User: Here is the target, a predicted PIN-domain nuclease from Thermoactinomycetaceae: MRLFLDENVTPRVKDFFDTRGYDVETVSSVQMRGFHDEAVFRYAVKENRIFLTHNGKDFIIQTPPMVQGVFHKGIIWFRFQVTRKNVDQVCYKMHDFFIFWKSIDHSIWEVNQKQNSTQICFIRSYPPPTEEMHI

And here is the starting design, a 63-residue minibinder: MYVLRLSREEKAYFKEFLGNEEFKRRIREILARIKNAESLSREEKQREIQRELLRLLREWLSR

Predicted complex (target, then binder):
């Protein structure tokens, strides 16, 4: 599993996944600090890496044709701050998520944490789940 | 009773794959296992059905 961490994602996420056999790069480790968001995302796509970011507003809401028009390995958008206090819980859940799905190609997943709770949930926002089937 | 939430393209593929007896059998097995799980609430069953059926769909898309 190959990951690419946006500049604002704590390097403790890399520390966690490095010990579990993931191939993790960061914006800093590939010397792209200060690059435009488009260039950073294109690098993740070129390198076949899942892109982890806090900045889903810029990548998903403001520039959806750039993201939706490209077959990428997946985007994880953290909807809350990943901190020293919660990083282990977040990464354990994210590890389980990656094992379950094995691949999230062309998908955007939002990671949410309920207020006053340790519960972490993953919600796929792209492809948009606008249809229903009754089972 | 249970609802699967899909994209437009996923729904189209899901319907197409319903023509395959193995795909239908896999759906029935997943539903039976989860519906019979007495340790899960209805909300947990709904989430598990969503997860497992979407994973099945992705498996079939990759064939």
């Amino acid at each position: 599993m190959r990951l690419f961490l946006d500049e604002n994602v704590t390097p403790r996420v890399k520390d966690f996944f490095d010990t579990r056999g993931y191939d993790v790069e960061t914006v800093s480790s590939v010397q792209m600090r200060g690059f435009h968001d488009e260039a950073v995302f294109r690098y993740a796509v070129k390198e076949n890496r899942i892109f982890l970011t806090h900045n889903g507003k810029d990548f998903i809401i403001q520039t959806p044709p750039m993201v939706q028009g490209v077959f990428h390995k997946g985007i994880i958008w953290f909807r809350f701050q990943v901190t020293r206090k919660n990083v282990d819980q977040v990464c354990y859940k994210m590890h389980d998520f990656f094992i379950f799905w094995k691949s999230i190609d062309h998908s955007i997943w939002e990671v949410n944490q309920k207020q006053n709770s340790t519960q972490i949930c993953f919600i796929r926002s792209y492809p948009p789940p606008t249809e229903e089937m009754h089972i | 009773m249970y609802v699967l939430r899909l994209s437009r393209e996923e729904k189209a593929y899901f319907k197409e794959f319903l023509g395959n007896e193995e795909f239908k059998r896999r759906i029935r097995e997943i539903l039976a296992r989860i519906k019979n799980a007495e340790s899960l609430s209805r909300e947990e069953k709904q989430r598990e059905i969503q997860r497992e059926l979407l994973r099945l769909l992705r498996e079939w898309l990759s064939r």

How does it sit on the target?

Advisor: The binder's strand pairs with the target's final strand, with Tyr2, Leu4 and Leu6 making backbone hydrogen bonds along the stretch from Thr130 to Ile135. Its first helix covers target Met133 and reaches Arg124 and Glu131, while its third helix rests on target Phe100 and Trp101. Residues numbered up to 63 here are the binder's, and higher ones are the target's.

Every structure and binding outcome here is a computed prediction, not a measurement. Each step is compared with the parent, the best design up to that point.

User: What happens with glycine in place of Lys11?

Advisor: Lys11 lies against target Glu131 and Met133, forming a salt bridge with Glu131 and a hydrogen bond to the backbone of Glu132. Predicted binding is reduced, so the parent stays. Glycine only grazes Met133, and binder Leu6 loses its packing there as Lys15 gains some. Removing the side chain probably leaves this patch poorly covered, and glycine may also loosen the helix.

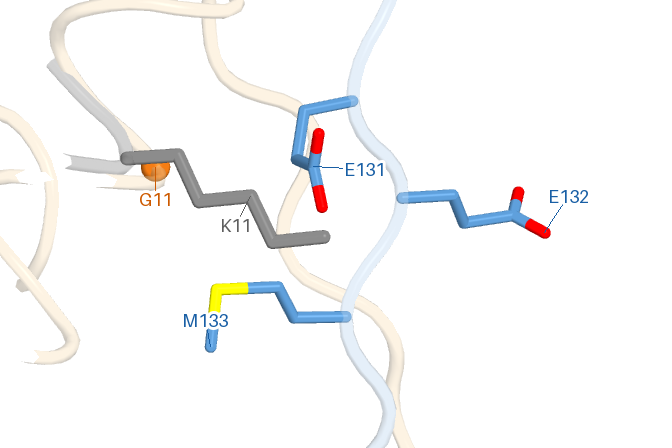
Glycine (orange) in place of Lys11 (gray), with target Glu131, Glu132 and Met133 in blue. Dashes in these pictures mark polar contacts in a single prediction; the discussion ignores those that don't recur across predictions.

User: What about serine in place of Lys15, phenylalanine in place of Leu18 and leucine in place of Arg55?

Advisor: Lys15 and Leu18 just brush target Met133, while Arg55 rests on Phe100 and hydrogen-bonds to its backbone. The modelled interaction gets much weaker, with no reliable bound arrangement. Leucine's side chain cannot make that hydrogen bond, but any of the mutations could be responsible.

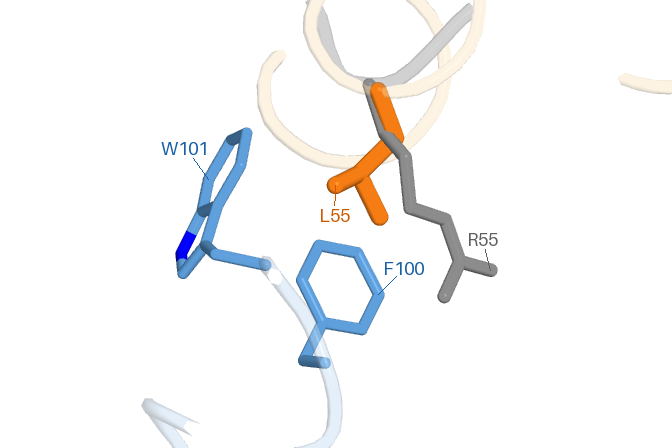
Leucine in place of Arg55, overlaid on the parent's pose beside target Phe100 and Trp101.

User: And glutamate in place of Tyr2?

Advisor: Tyr2 pairs its backbone with that of target Ile135. By the model, this variant is far less likely to bind, and its position is uncertain. Glutamate has the same backbone groups, so that contact alone does not explain the loss. Tyrosine's greater preference for strands may help hold the pairing in shape.

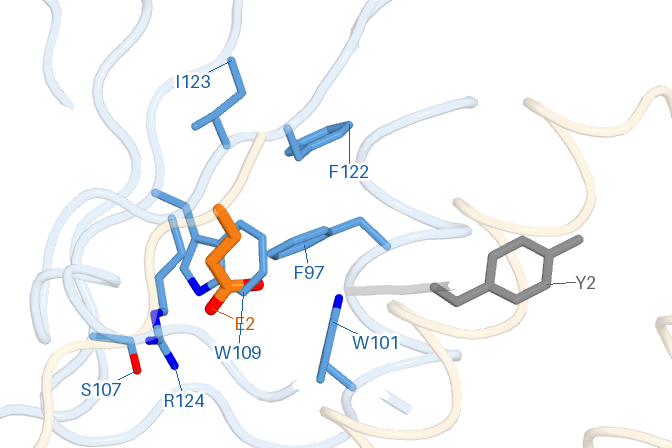
Glutamate in place of Tyr2, on the parent's pose, with target residues including Trp101, Trp109 and Phe122.

User: How about glutamine in place of Arg8, valine in place of Leu18 and histidine in place of Arg55?

Advisor: Arg8 and Leu18 make only glancing contact with target Glu131 and Met133, respectively, and Arg55 holds on to Phe100. Predicted binding is sharply reduced, leaving no dependable pose. Histidine may lack arginine's reach, and valine is less suited to a helix than leucine, though this step cannot separate the effects.

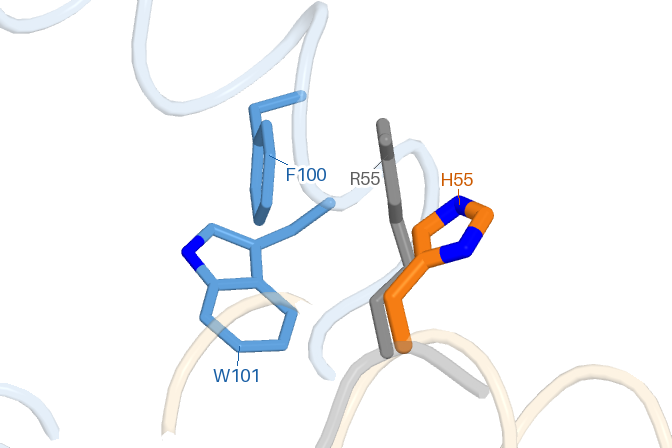
Histidine in place of Arg55, on the parent's pose near target Phe100 and Trp101.

User: What comes of tryptophan in place of Leu4, tyrosine in place of Arg5 and tryptophan in place of Phe14?

Advisor: Leu4 pairs with the backbone of target Met133 and touches Ile135, Arg5 forms a salt bridge with Glu132, and Phe14 leans on Met133. The modelled interaction becomes far weaker, and the binder cannot be placed with confidence. Together, these bulky rings may crowd the paired strands.

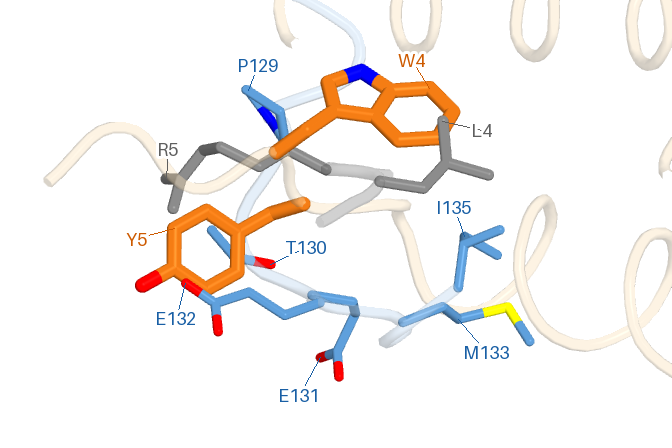
Tryptophan in place of Leu4 and tyrosine in place of Arg5, on the parent's pose along target Glu132, Met133 and Ile135.

User: What does phenylalanine in place of Glu10 do?

Advisor: Glu10 makes a salt bridge with target Arg124. This mutation greatly reduces predicted binding, and no trustworthy complex emerges. The likely cause is that a neutral ring cannot replace the negative charge facing the arginine.

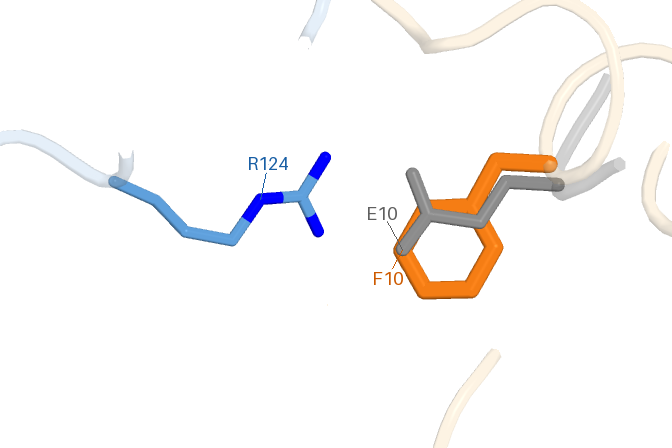
Phenylalanine in place of Glu10, on the parent's pose opposite target Arg124.

User: And histidine in place of Leu4, tyrosine in place of Arg5 and glutamine in place of Lys11?

Advisor: Leu4 meets target Met133 and Ile135, while Arg5 and Lys11 pair with the charges of Glu132 and Glu131. The model finds binding much less likely and settles on no clear pose. Removing both positive charges while making the strand more polar could explain it, but no single mutation is isolated.

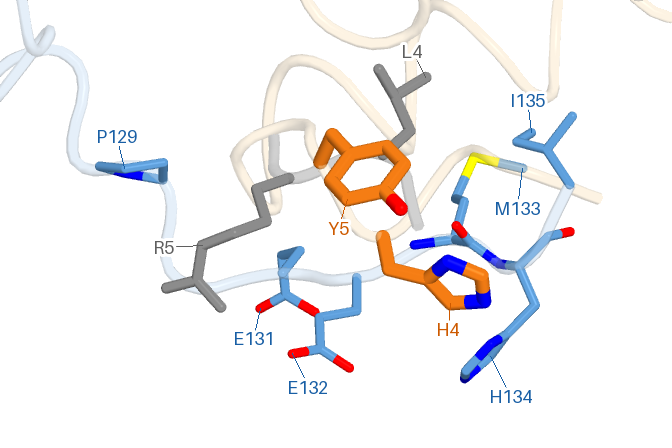
Histidine in place of Leu4 and tyrosine in place of Arg5, on the parent's pose beside target Glu132, Met133 and Ile135.

User: What about lysine in place of Arg5, isoleucine in place of Leu6 and valine in place of Phe14?

Advisor: Arg5 bridges to target Glu132, Leu6 bonds to the backbones of Thr130 and Glu131, and both Leu6 and Phe14 press against Met133. Predicted binding is heavily reduced, with the placement unresolved. Charge and hydrophobic character are conserved, so shape may be what matters, perhaps around Met133.

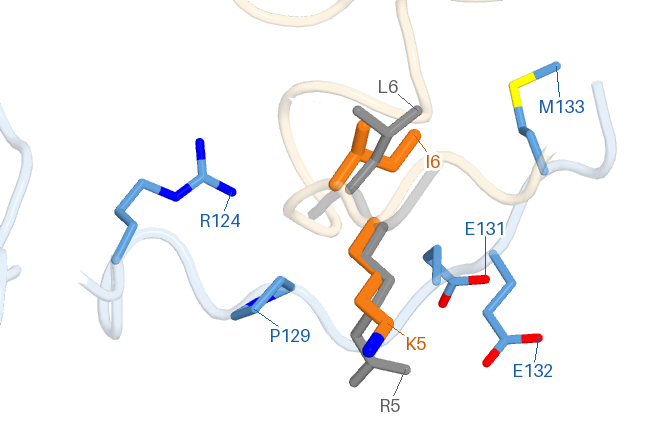
Isoleucine in place of Leu6 and lysine in place of Arg5, on the parent's pose by target Glu131, Glu132 and Met133.

User: How does tyrosine in place of Glu52 fare?

Advisor: Glu52, on the third helix, lies against target Phe100. Predicted binding is improved, and this design becomes the parent. Tyr52 keeps the Phe100 contact, and binder Arg8 now settles against target Glu131. An aromatic ring is plausibly a better neighbour for phenylalanine than a charged carboxylate is.

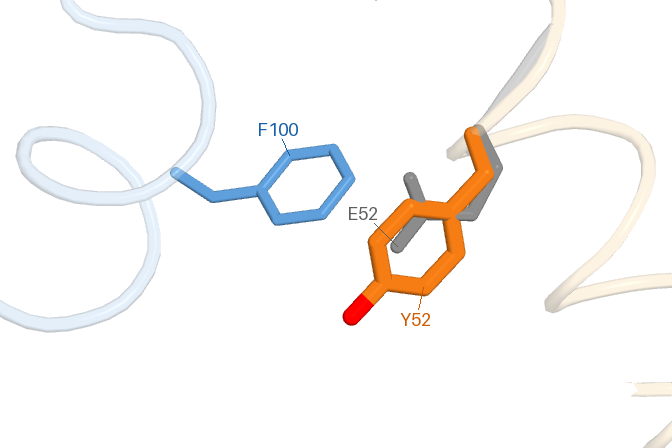
Tyrosine in place of Glu52, with target Phe100.

User: And tryptophan in place of Glu10?

Advisor: Glu10 still pairs with target Arg124 in the new parent. The modelled interaction gets much weaker, and no reliable pose remains. Both aromatic replacements fare alike, which suggests a need for the salt bridge, too little room for a ring, or both.

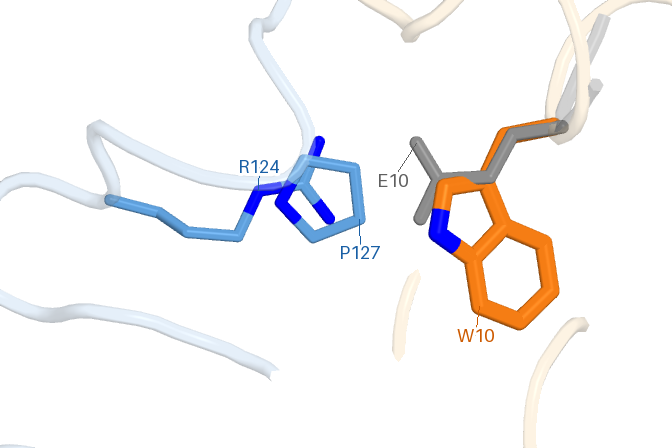
Tryptophan in place of Glu10, on the parent's pose near target Arg124 and Pro127.

User: What follows from valine in place of Tyr2, aspartate in place of Glu10 and histidine in place of Lys11?

Advisor: Tyr2 bonds to the backbone of target Ile135, Glu10 pairs with Arg124, and Lys11 engages Glu131 and the Glu132 backbone. Binding is far less likely by the model, which cannot position the variant securely. Aspartate keeps the charge but may fall short of Arg124, although the other mutations could matter as much.

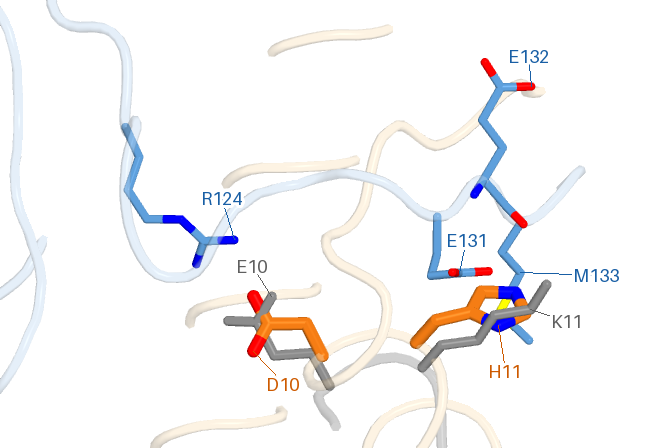
Histidine in place of Lys11 and aspartate in place of Glu10, on the parent's pose with target Arg124 and Glu131.

User: How about alanine in place of Leu4, glutamine in place of Phe14 and lysine in place of Arg58?

Advisor: Leu4 meets target Met133 through its backbone, and Phe14 through packing. Arg58 lies on target Trp101 and hydrogen-bonds to the Ser103 backbone. Predicted binding is greatly reduced, without a credible docked structure. Lost hydrophobic bulk at positions 4 and 14 is one possible cause, and the lysine's share is unknown.

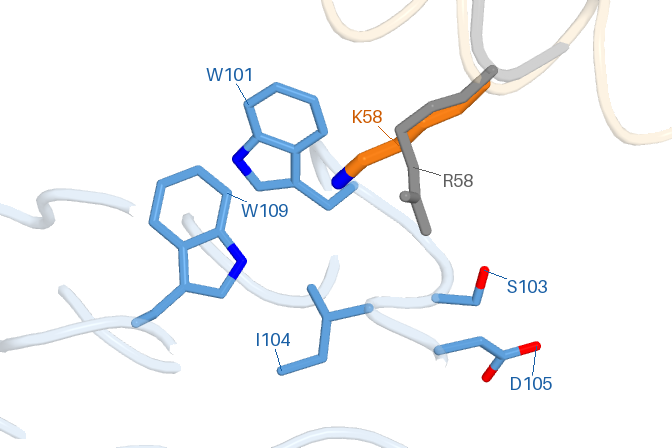
Lysine in place of Arg58, on the parent's pose beside target Trp101 and Ser103.

User: What about phenylalanine in place of Ser7?

Advisor: Ser7 sits in the loop between the strand and first helix, touching target Pro127. The modelled interaction weakens drastically, and the binder has no well-defined position. A large ring probably does not fit this turn, and it lacks the hydroxyl with which serine can cap a helix.

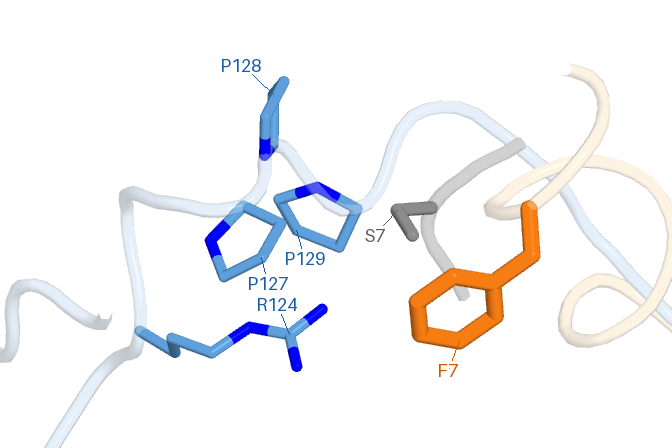
Phenylalanine in place of Ser7, on the parent's pose by target Pro127, Pro128 and Pro129.

User: And phenylalanine in place of Arg58?

Advisor: Arg58 contacts target Trp101 and the backbone of Ser103. Predicted binding is essentially unchanged, so the parent keeps its arginine. Phe58 still rests on Trp101 but gives up the Ser103 hydrogen bond. Either that bond adds little, or ring packing makes up for it.

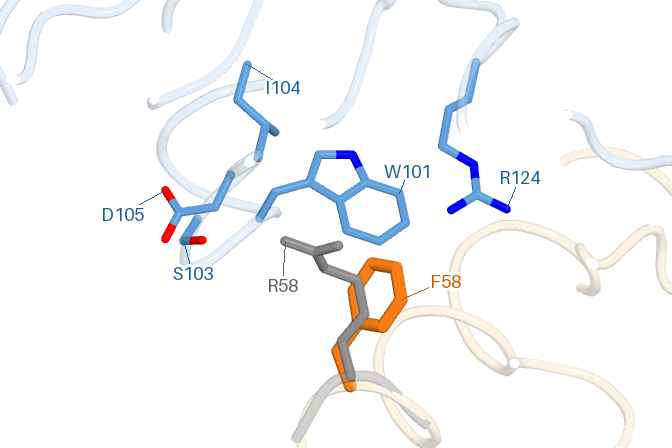
Phenylalanine in place of Arg58, with target Trp101 and Ser103.

User: What does tyrosine in place of Arg55 do?

Advisor: Arg55 lies along target Phe100 and donates a hydrogen bond to its backbone. The variant is much less likely to bind, by the model, and its pose is doubtful. This position may need arginine's long, flexible chain and polar tip, which a rigid ring would imitate poorly.

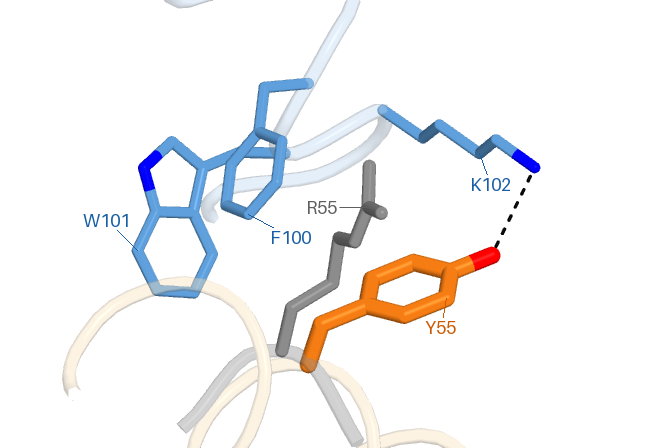
Tyrosine in place of Arg55, with target Phe100, Trp101 and Lys102.

User: How about phenylalanine in place of Tyr13, arginine in place of Glu29 and arginine in place of Tyr52?

Advisor: Tyr13 and Glu29 have no consistent contact with the target, while Tyr52 touches Phe100. The modelled interaction gets weaker, and the parent stays. Arg52 still reaches Phe100, and the other two remain uninvolved. However, the Arg5 salt bridge to target Glu132, the Arg8 packing against Glu131 and the Arg55 hydrogen bond to Phe100 all disappear. Losing the ring at 52 may contribute, as may indirect effects of the other mutations.

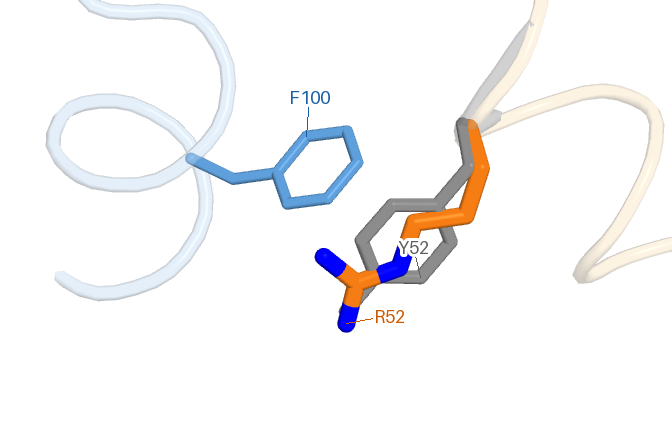
Arginine in place of Tyr52, with target Phe100.

User: What happens with isoleucine in place of Tyr2, tryptophan in place of Lys11 and isoleucine in place of Lys15?

Advisor: Tyr2 pairs with target Ile135, Lys11 holds Glu131 and the Glu132 backbone, and Lys15 skims Met133. Predicted binding is severely reduced, with no convincing placement. Tryptophan may be too large here, but Tyr2 is also lost, and its replacement by glutamate is damaging alone.

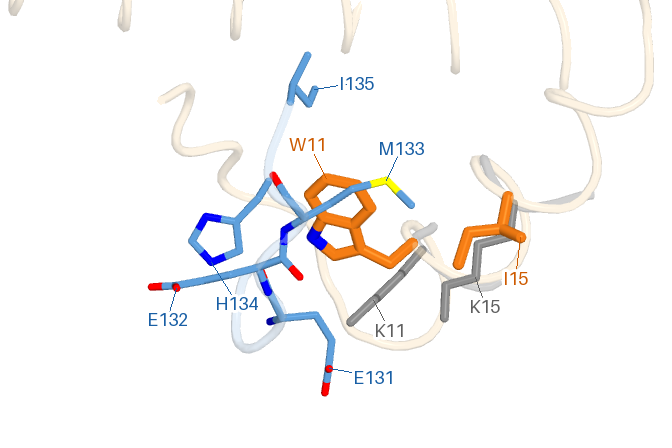
Tryptophan in place of Lys11 and isoleucine in place of Lys15, on the parent's pose along target Glu131 to Ile135.

User: And glycine in place of Met1, threonine in place of Ser7 and phenylalanine in place of Lys11?

Advisor: Met1 hardly reaches target Ile135, Ser7 touches Pro127, and Lys11 has its salt bridge to Glu131 and hydrogen bond to Glu132. The modelled interaction gets stronger, and all three mutations are carried forward.

Gly1 and Thr7 keep their predecessors' contacts, while Phe11 spreads across target Glu131, Glu132 and Met133. Elsewhere, binder Val3 meets His134, Glu43 forms a salt bridge with Lys114, and Glu44 hydrogen-bonds to Gln119. Broader packing at position 11 may outweigh the lost polar bonds, but the gain belongs to the mutations as a group.

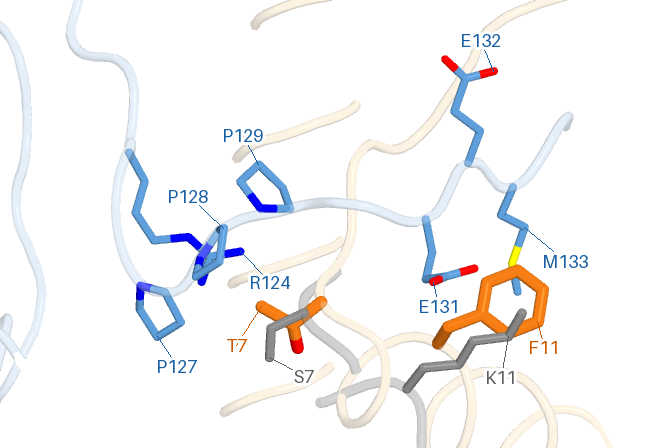
Threonine in place of Ser7 and phenylalanine in place of Lys11, with target Pro127, Glu131, Glu132 and Met133.

User: Which design comes out best, and what does this target want?

Advisor: The best predicted binder adds Gly1, Thr7, Phe11 and Tyr52 to the starting design: GYVLRLTREEFAYFKEFLGNEEFKRRIREILARIKNAESLSREEKQREIQRYLLRLLREWLSR

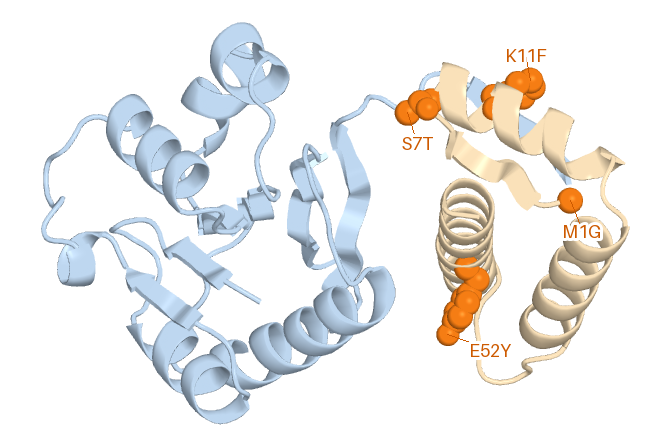
The whole final complex, with the target pale blue, the binder pale orange and side chains that differ from the start as orange spheres.

The predictions favor a binder strand whose positions 2, 4 and 6 pair with the target's backbone from Thr130 to Ile135. They favor keeping Tyr2 and Leu4 there, and covering target Met133 with the hydrophobic Leu6, Phe11 and Phe14, although all of these but Tyr2 are judged from combined mutations. Nearby, they prefer glutamate at 10 opposite target Arg124, and a small serine or threonine at 7 beside Pro127.

On the third helix, they favor tyrosine at 52 and arginine at 55 against target Phe100, while position 58 can meet Trp101 with either arginine or phenylalanine.

The single mutations to avoid, by the model, are glutamate at 2, glycine at 11, phenylalanine at 7, phenylalanine or tryptophan at 10, and tyrosine at 55. Added rings appear useful where they can lie against an existing surface, and costly where a position seems to depend on small size, charge or flexible reach.